Target, an anti-sigma factor antagonist from unclassified Candidatus Gracilibacteria (possibly just one domain): MLTHLEIKTAATNTGIKIFTFDGELDETNVDNTFPSIIENIGDFNGAKTLFNLEKLKYLNSKSIGYIADIAQRTEDGNGKFALCNLTPEVNDTLDLVGITSILPVFNSQETALIELSK

Starting design, a 70-residue minibinder: MLEDLSPEELALVERNREKVKRKLAEDPDAGFSDLFPIFQEFADVADERVALVGLAIVFSLWLEYKRRRQ

This is the structural model for those sequences.
Amino acid sequence: MLTHLEIKTAATNTGIKIFTFDGELDETNVDNTFPSIIENIGDFNGAKTLFNLEKLKYLNSKSIGYIADIAQRTEDGNGKFALCNLTPEVNDTLDLVGITSILPVFNSQETALIELSK
Amino acid sequence: MLEDLSPEELALVERNREKVKRKLAEDPDAGFSDLFPIFQEFADVADERVALVGLAIVFSLWLEYKRRRQ
């Protein structure tokens, strides 16, 4: 049985790309998901990216590593990267590994978009 | 978290930790993206619980190195 995951993409009129995760990130889909997102972002120079995790029920350690990799590429390009809408389980996992100390995390997409627009 | 690991799991975590430290010593300008392949290799052979411990160690080492260089 394949793990369900759907990624919806959108962009604001200010050029912020929003990736919304619905389902679970595990070993069956992680290595296809994140390389596709990296390709979608394309040029990291000045890239502004938001991951909305509102409907993400689970993510594995490799997914967290990929998120940190994307954050690093964004920083290297002088862009901005943020997460929003973490569920309690996902938040606990990110806190455990320490990624929340190095990434902006917002309680809502609206708040995140305001910050990324600055 | 370390308290829940078997001796074999601890050895695996320590081996991963050593690889990361060696990379940081070799390349003082390493970013997380340079360490990520080391973690990916580790995560391919470790249970998810063990992989989370390994990832936390990678972050801790990288942040310590980055802070001391800044």

The site is mostly helical. The binder's second helix lies along the target's stretch from S61 to Q72, while its third runs from the target's N60 and S61 to a hydrophobic patch around V97, I99 and I102. All structures here are computed, and so is every verdict on whether a change helps binding, hurts it or leaves it alone. Each trial modifies the best design so far, called the parent sequence, and substitutions always refer to the binder.

Trial 1 makes D44S and F59Y. D44, in the second helix, forms a salt bridge with target K62, and F59, in the third, rests against target I64, A68, V97, I99 and I102. The pair is expected to reduce affinity. S44 finds no lasting partner and Y59 loses I64. Either the missing charge or a hydroxyl in nonpolar surroundings could be responsible.

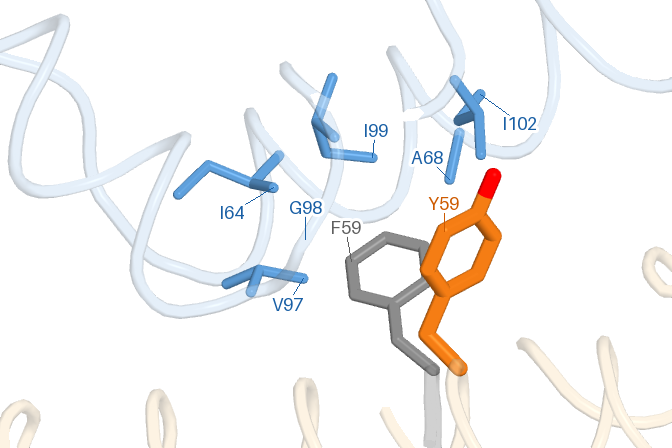
F59Y beside target I64, A68, V97, I99 and I102, with the old side chain gray, the new one orange and the target's residues blue. Only one of the repeated predictions is pictured each time, with dashes for its possible hydrogen bonds; only those that persist from model to model count as bonds in the text.

Trial 2 combines F32M, F59K and L63F. F32 covers target G65, A68 and D69 and makes a backbone hydrogen bond with Q72, while F59 and L63 share target I102. By the model, this variant is far less likely to bind. M32 only grazes Q72, K59 touches just target G98, and F63 has no steady contact. Hydrophobic packing is lost on both helices, and lysine probably suits the patch poorly.

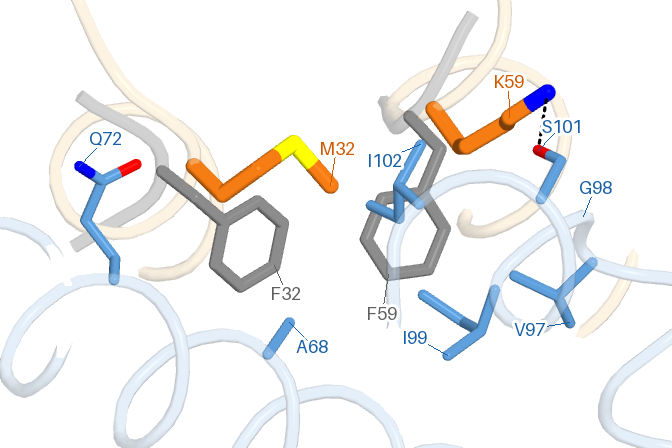
F59K and F32M near target A68, Q72, V97, G98 and I102.

Trial 3 tries F32I, S33D and D44Q, replacing the ring over target G65 and A68, a serine hydrogen-bonded to target D69, and the partner of target K62. A large drop in affinity is expected. I32 retains only A68, D33 sits near the target's acidic D69 and D76, and Q44 hardly reaches K62. Thinner packing and poorer charge matching may both contribute.

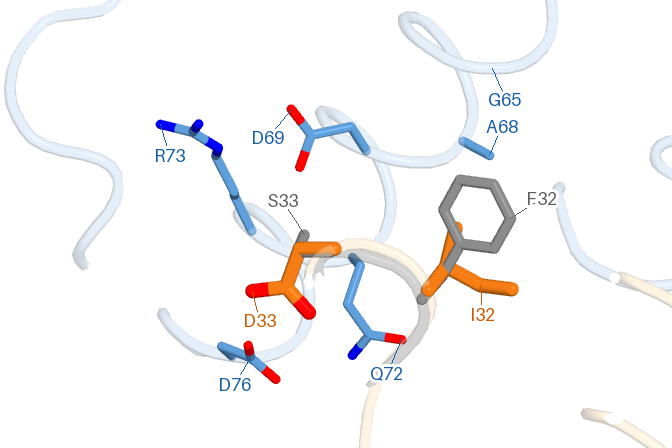
F32I and S33D with target G65, A68, D69, Q72 and D76.

Trial 4 introduces G31Q, S33R and L55I. The loop residue G31 skims target Q72, S33 bonds to target D69, and L55 lies on target S61, I64 and V97. Expected affinity is about unchanged. Q31 brushes target D76, R33 approaches the like-charged target R73, and I55 trades I64 for G65. The serine's hydrogen bonds appear dispensable, and isoleucine seems an adequate stand-in at 55.

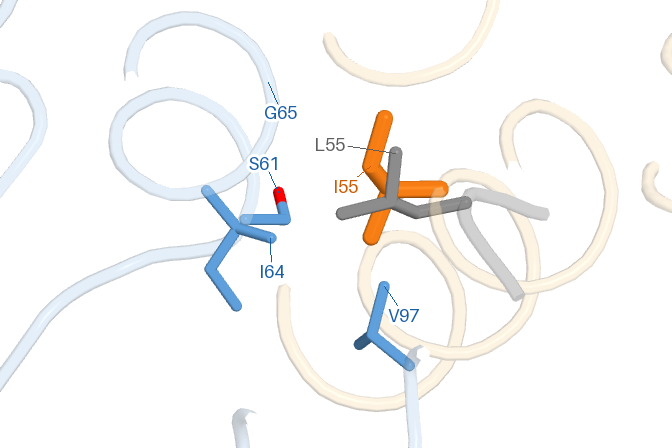
L55I among target S61, I64, G65 and V97.

Trial 5 changes the third helix with E48I, L52I and L55F. E48 touches target N60 and hydrogen-bonds to the side chain and backbone of target S61, which both leucines also contact. The result is much less likely to bind, by the model. No reliable complex emerges, so there are no new contacts to read. Isoleucine cannot make the glutamate's hydrogen bonds, and a ring at 55 may be too bulky.

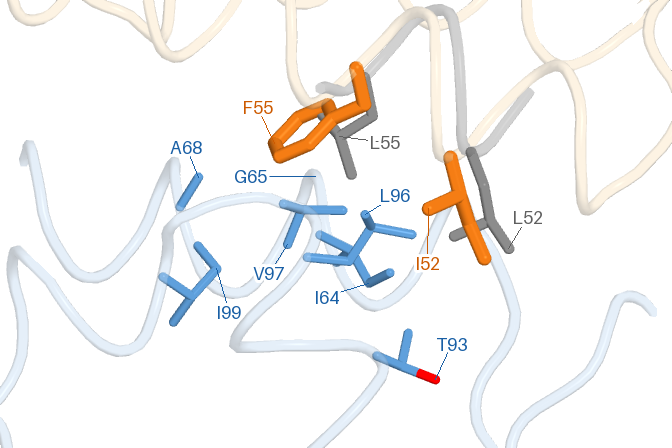
L55F and L52I with target I64, G65, T93, L96 and V97.

Trial 6 carries F32V, E48A and K66G. F32 packs around target A68 and E48 holds target S61, whereas the binder's K66 has no stable partner. These substitutions are expected to reduce affinity sharply, and the binder's placement is again uncertain. Truncating two interface residues is a plausible cause, though glycine could also loosen the helix.

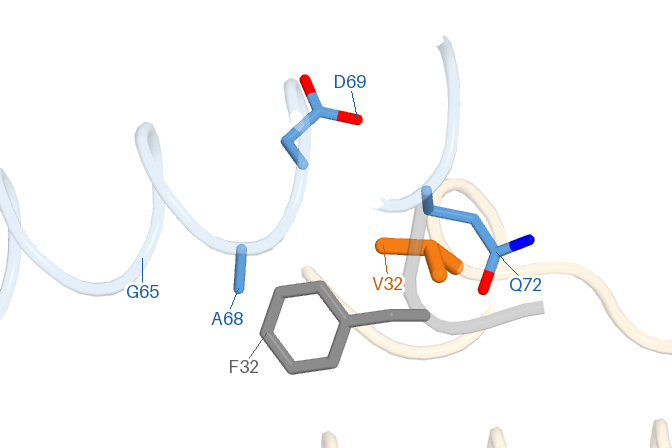
F32V next to target G65, A68, D69 and Q72.

Trial 7 makes Q40K, V45Q and A51S. Q40 leans on target K62 and hydrogen-bonds to target Y66, V45 has no steady contact, and A51 just reaches target S61. The set is expected to enhance affinity and becomes the parent sequence. K40 still leans on K62 but lacks the Y66 bond, and Q45 and S51 add nothing obvious. The contacts don't explain the gain, although lysine might benefit from the target's nearby D31.

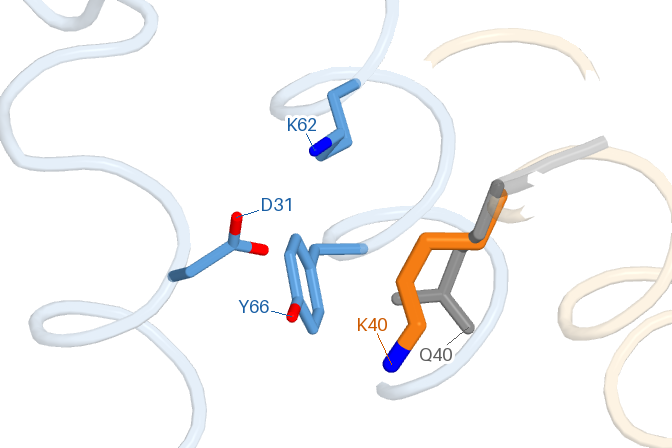
Q40K with target D31, K62 and Y66.

Trial 8 brings in S33D, D44E and A56L. S33 bonds to target D69, D44 pairs with target K62, and A56 now scarcely meets target V97. The model finds binding about as likely as before. D33 loses the hydrogen bonds and E44 the salt bridge, but L56 reaches target L96 and V97, and the binder's K40 pairs with target D31. Gains may offset losses. Since S33D is tolerated here, it is unlikely to explain trial 3 alone.

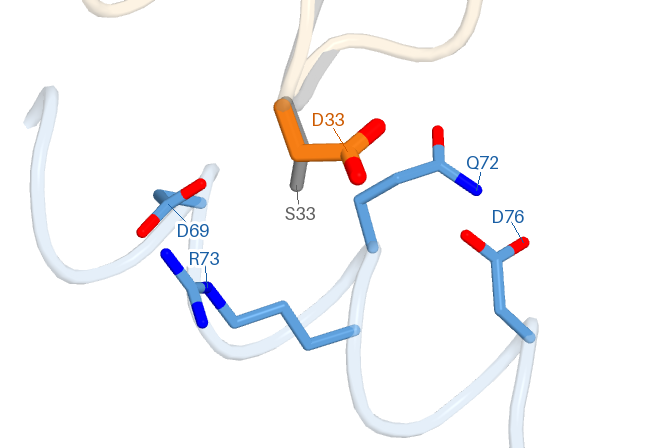
S33D near target D69, Q72, R73 and D76.

Trial 9 pairs F36E with A43Q in the second helix. F36 spans target G65, Y66 and D69, while A43 lightly touches target K62. Affinity is expected to fall a long way. Q43 gains a hydrogen bond to target S61 and packs against K62, but E36 gives up the ring's contacts and puts a negative charge beside D69. That looks the likelier culprit, especially as a glycine in a helix leaves a flat surface well suited to a ring.

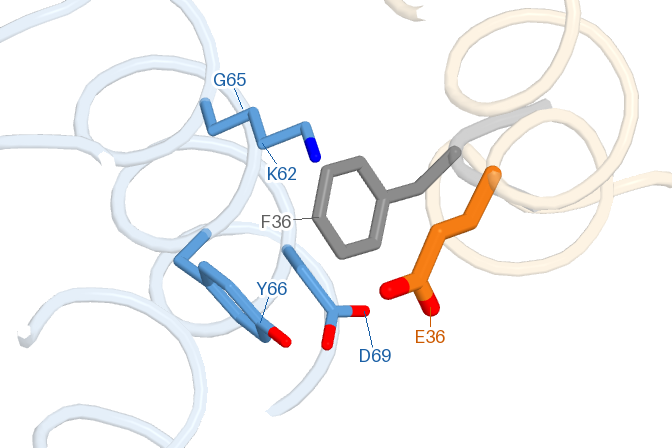
F36E facing target K62, G65, Y66 and D69.

Trial 10 tests G31T, D44Q and E48R. G31 is at the fringe by target Q72, D44 pairs with target K62, and E48 bonds to target S61. This design is far less likely to bind, by the model. T31 settles on Q72, Q44 loses its partner, and R48 turns to hydrogen-bond with target Y58 and the backbone of target L59. Those new bonds apparently cannot make up for leaving S61 and K62.

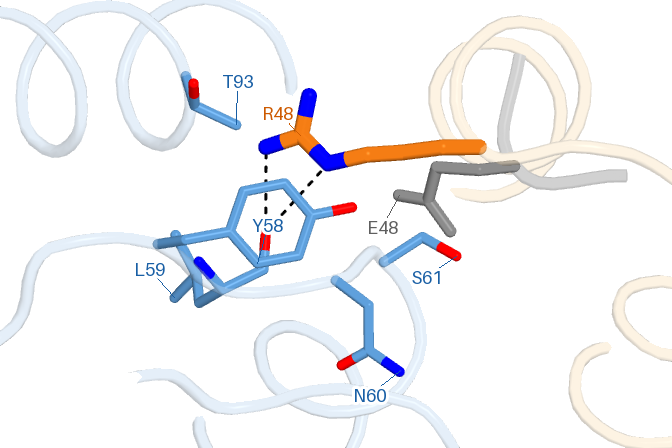
E48R with target Y58, L59, N60 and S61.

Trial 11 uses S33F, K40L and F59W, at positions that contact target D69, target K62 and the hydrophobic patch, respectively. The expected loss of affinity is large. F33 makes only glancing contact and L40 stays on K62. W59 spreads to target Q72 and G98, hydrogen-bonding to the latter's backbone, while the binder's F32 loses target G65 and its backbone bond. Tryptophan may be crowding the interface, but the other substitutions could matter too.

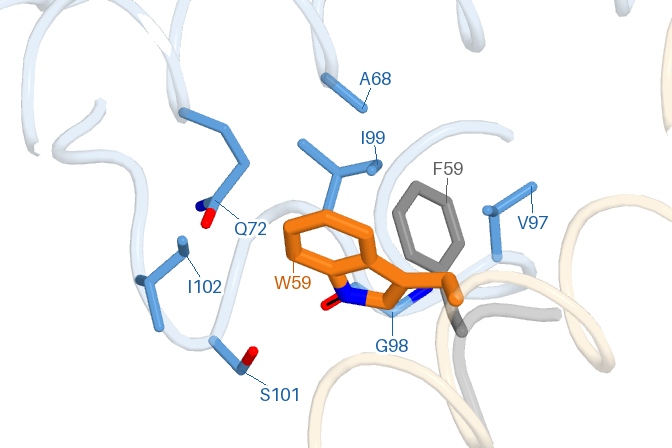
F59W against target A68, Q72, V97, G98, I99 and I102.

Trial 12 makes D47E and F59L. D47 is a loop residue with no steady target contact, and F59 stretches across the patch from target I64 to I102. The variant is more likely to bind, by the model, so both substitutions are kept. E47 remains unengaged and L59 touches only target V97 and I99. Elsewhere, the binder's K40 pairs with target D31 and its M1 regains target L96. A smaller side chain may let the helices settle, though neither substitution is tested alone.

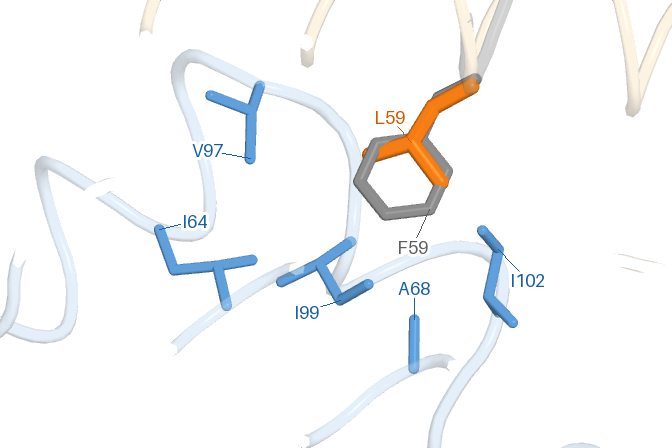
F59L with target I64, A68, V97, I99 and I102.

Trial 13 applies E48D, G54M and W62F to the third helix. E48 bonds to target S61, G54 has no steady contact, and W62 lies on target I102. Together they are expected to enhance affinity, giving a new parent sequence. D48 keeps the S61 bonds and adds one to target Y58, M54 stays off the target, and F62 only skims target Q72. The binder's F39 also gains target K62 and G65. The shorter acid may fit more snugly, or replacing glycine may steady the helix.

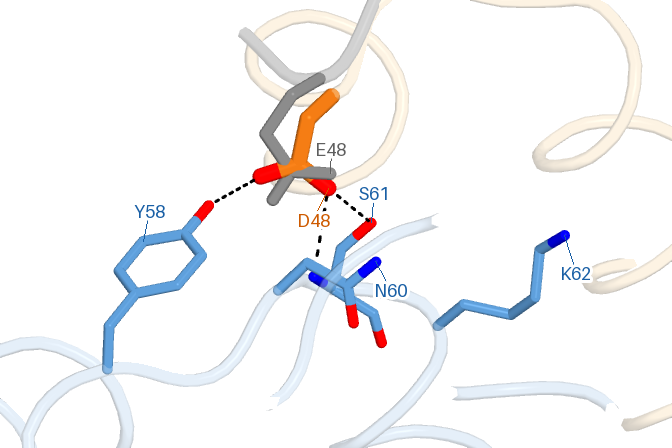
D48 from E48D beside target Y58, N60, S61 and K62.

Trial 14 combines F39S, A43Y and D44Y. All three original residues meet target K62, and F39 also covers target S61 and G65. By the model, binding becomes much less likely, and no dependable arrangement is found. Removing a ring and an acid while adding bulky tyrosines probably spoils the fit around K62.

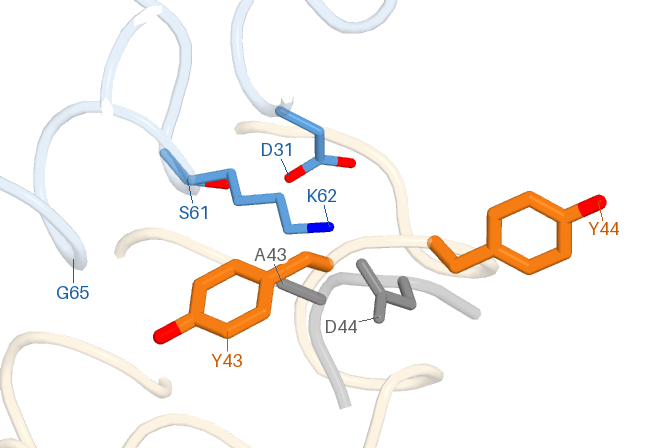
D44Y and A43Y near target D31, S61, K62 and G65.

Trial 15 makes D44E and K66R. D44 forms its salt bridge with target K62, and the binder's K66 now has one with target E75. No real change in affinity is expected, so the parent sequence stays. Both bridges survive, suggesting that charge matters more than exact shape here.

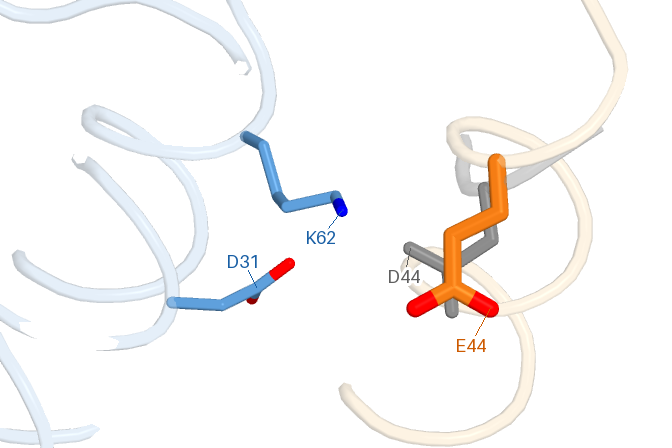
D44E with target D31 and K62.

Trial 16 tries M1G, F32Y and F36M. M1 touches target L96, F32 lies on target A68, D69 and Q72, and F36 covers target G65, Y66 and D69. The design comes out less likely to bind, by the model. G1 loses contact. Y32 and M36 keep the same neighbors, but the backbone bond at 32 goes, as does the one from binder S33 to D69. A subtly poorer fit along the second helix may be the cause.

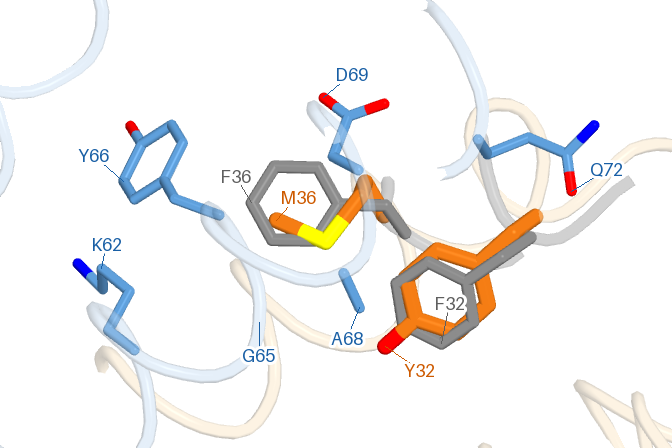
F32Y and F36M along target G65, Y66, A68, D69 and Q72.

Trial 17 has L63M and K66R, where L63 rests on target I102 and K66 pairs with target E75. Affinity is expected to hold roughly steady. M63 and R66 keep those partners, presumably because each preserves the chemistry it replaces.

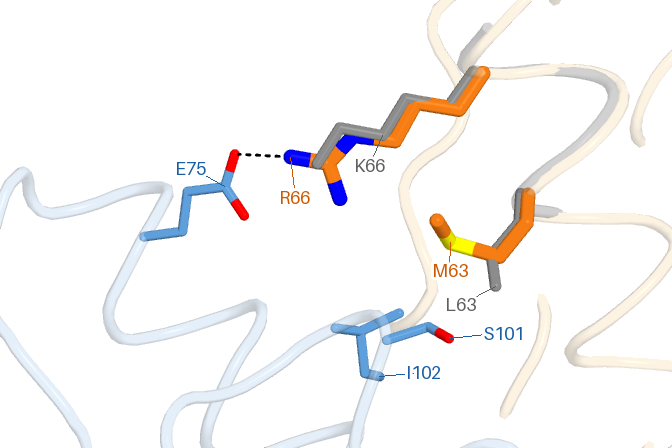
L63M and K66R near target E75, S101 and I102.

Trial 18 makes L52K and L59F. L52 contacts target S61, L96 and V97, and L59 now touches target V97, I99 and I102. This variant is about as likely to bind as the parent sequence, by the model. K52 retains only S61, while F59 recovers target I64 and A68. The effects may cancel, so leucine's advantage over phenylalanine at 59 remains uncertain.

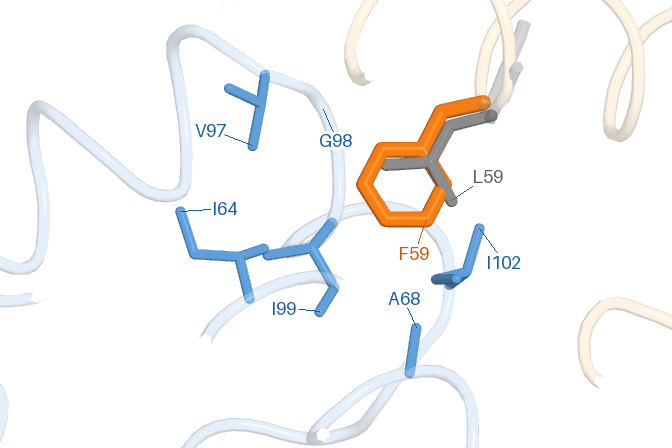
L59F among target I64, A68, V97, I99 and I102.

Trial 19 introduces D44Q, L52E and L63Q, replacing the partner of target K62 and leucines that lie on target V97 and I102. The combination is expected to reduce affinity. Q44 loses the salt bridge, E52 keeps only V97, and Q63 still touches I102. Polar groups on nonpolar surface may add to the cost of the lost charge pair.

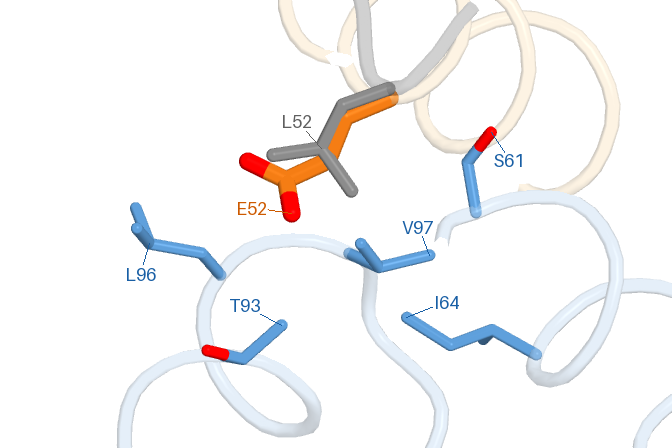
L52E with target S61, T93, L96 and V97.

The best design overall comes from trial 13. It carries Q40K, V45Q, D47E, E48D, A51S, G54M, F59L and W62F, has a confidently modelled interface, and is far more likely to bind than the starting design, by the model.

Final sequence: MLEDLSPEELALVERNREKVKRKLAEDPDAGFSDLFPIFKEFADQAEDRVSLVMLAIVLSLFLEYKRRRQ

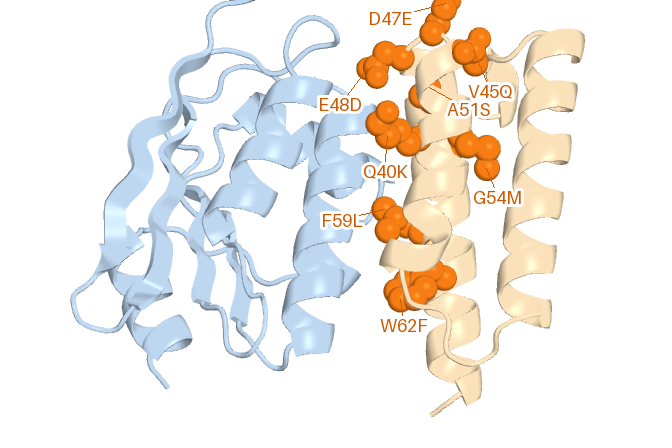
The final complex, with the target pale blue, the binder pale orange and the side chains that differ from the start as orange spheres.

For this target, the predictions favor phenylalanines at binder positions 32, 36 and 39, covering the target helix from S61 to Q72. They favor an acid at 48, aspartate in the best design, to hydrogen-bond with target S61 and Y58, and either acid at 44 near target K62. Lysine at 40 and lysine or arginine at 66 complement target D31 and E75. The hydrophobic patch suits leucine or phenylalanine at 59, backed by leucine or isoleucine at 55 and leucine or methionine at 63. Positions 33 and 52 allow some variation.

Because substitutions always come in groups, the warnings are inferences too. The predictions argue against a nonaromatic residue at 32, an acid at 36, losing the negative charge at 44 or 48, and lysine, tyrosine or tryptophan at 59.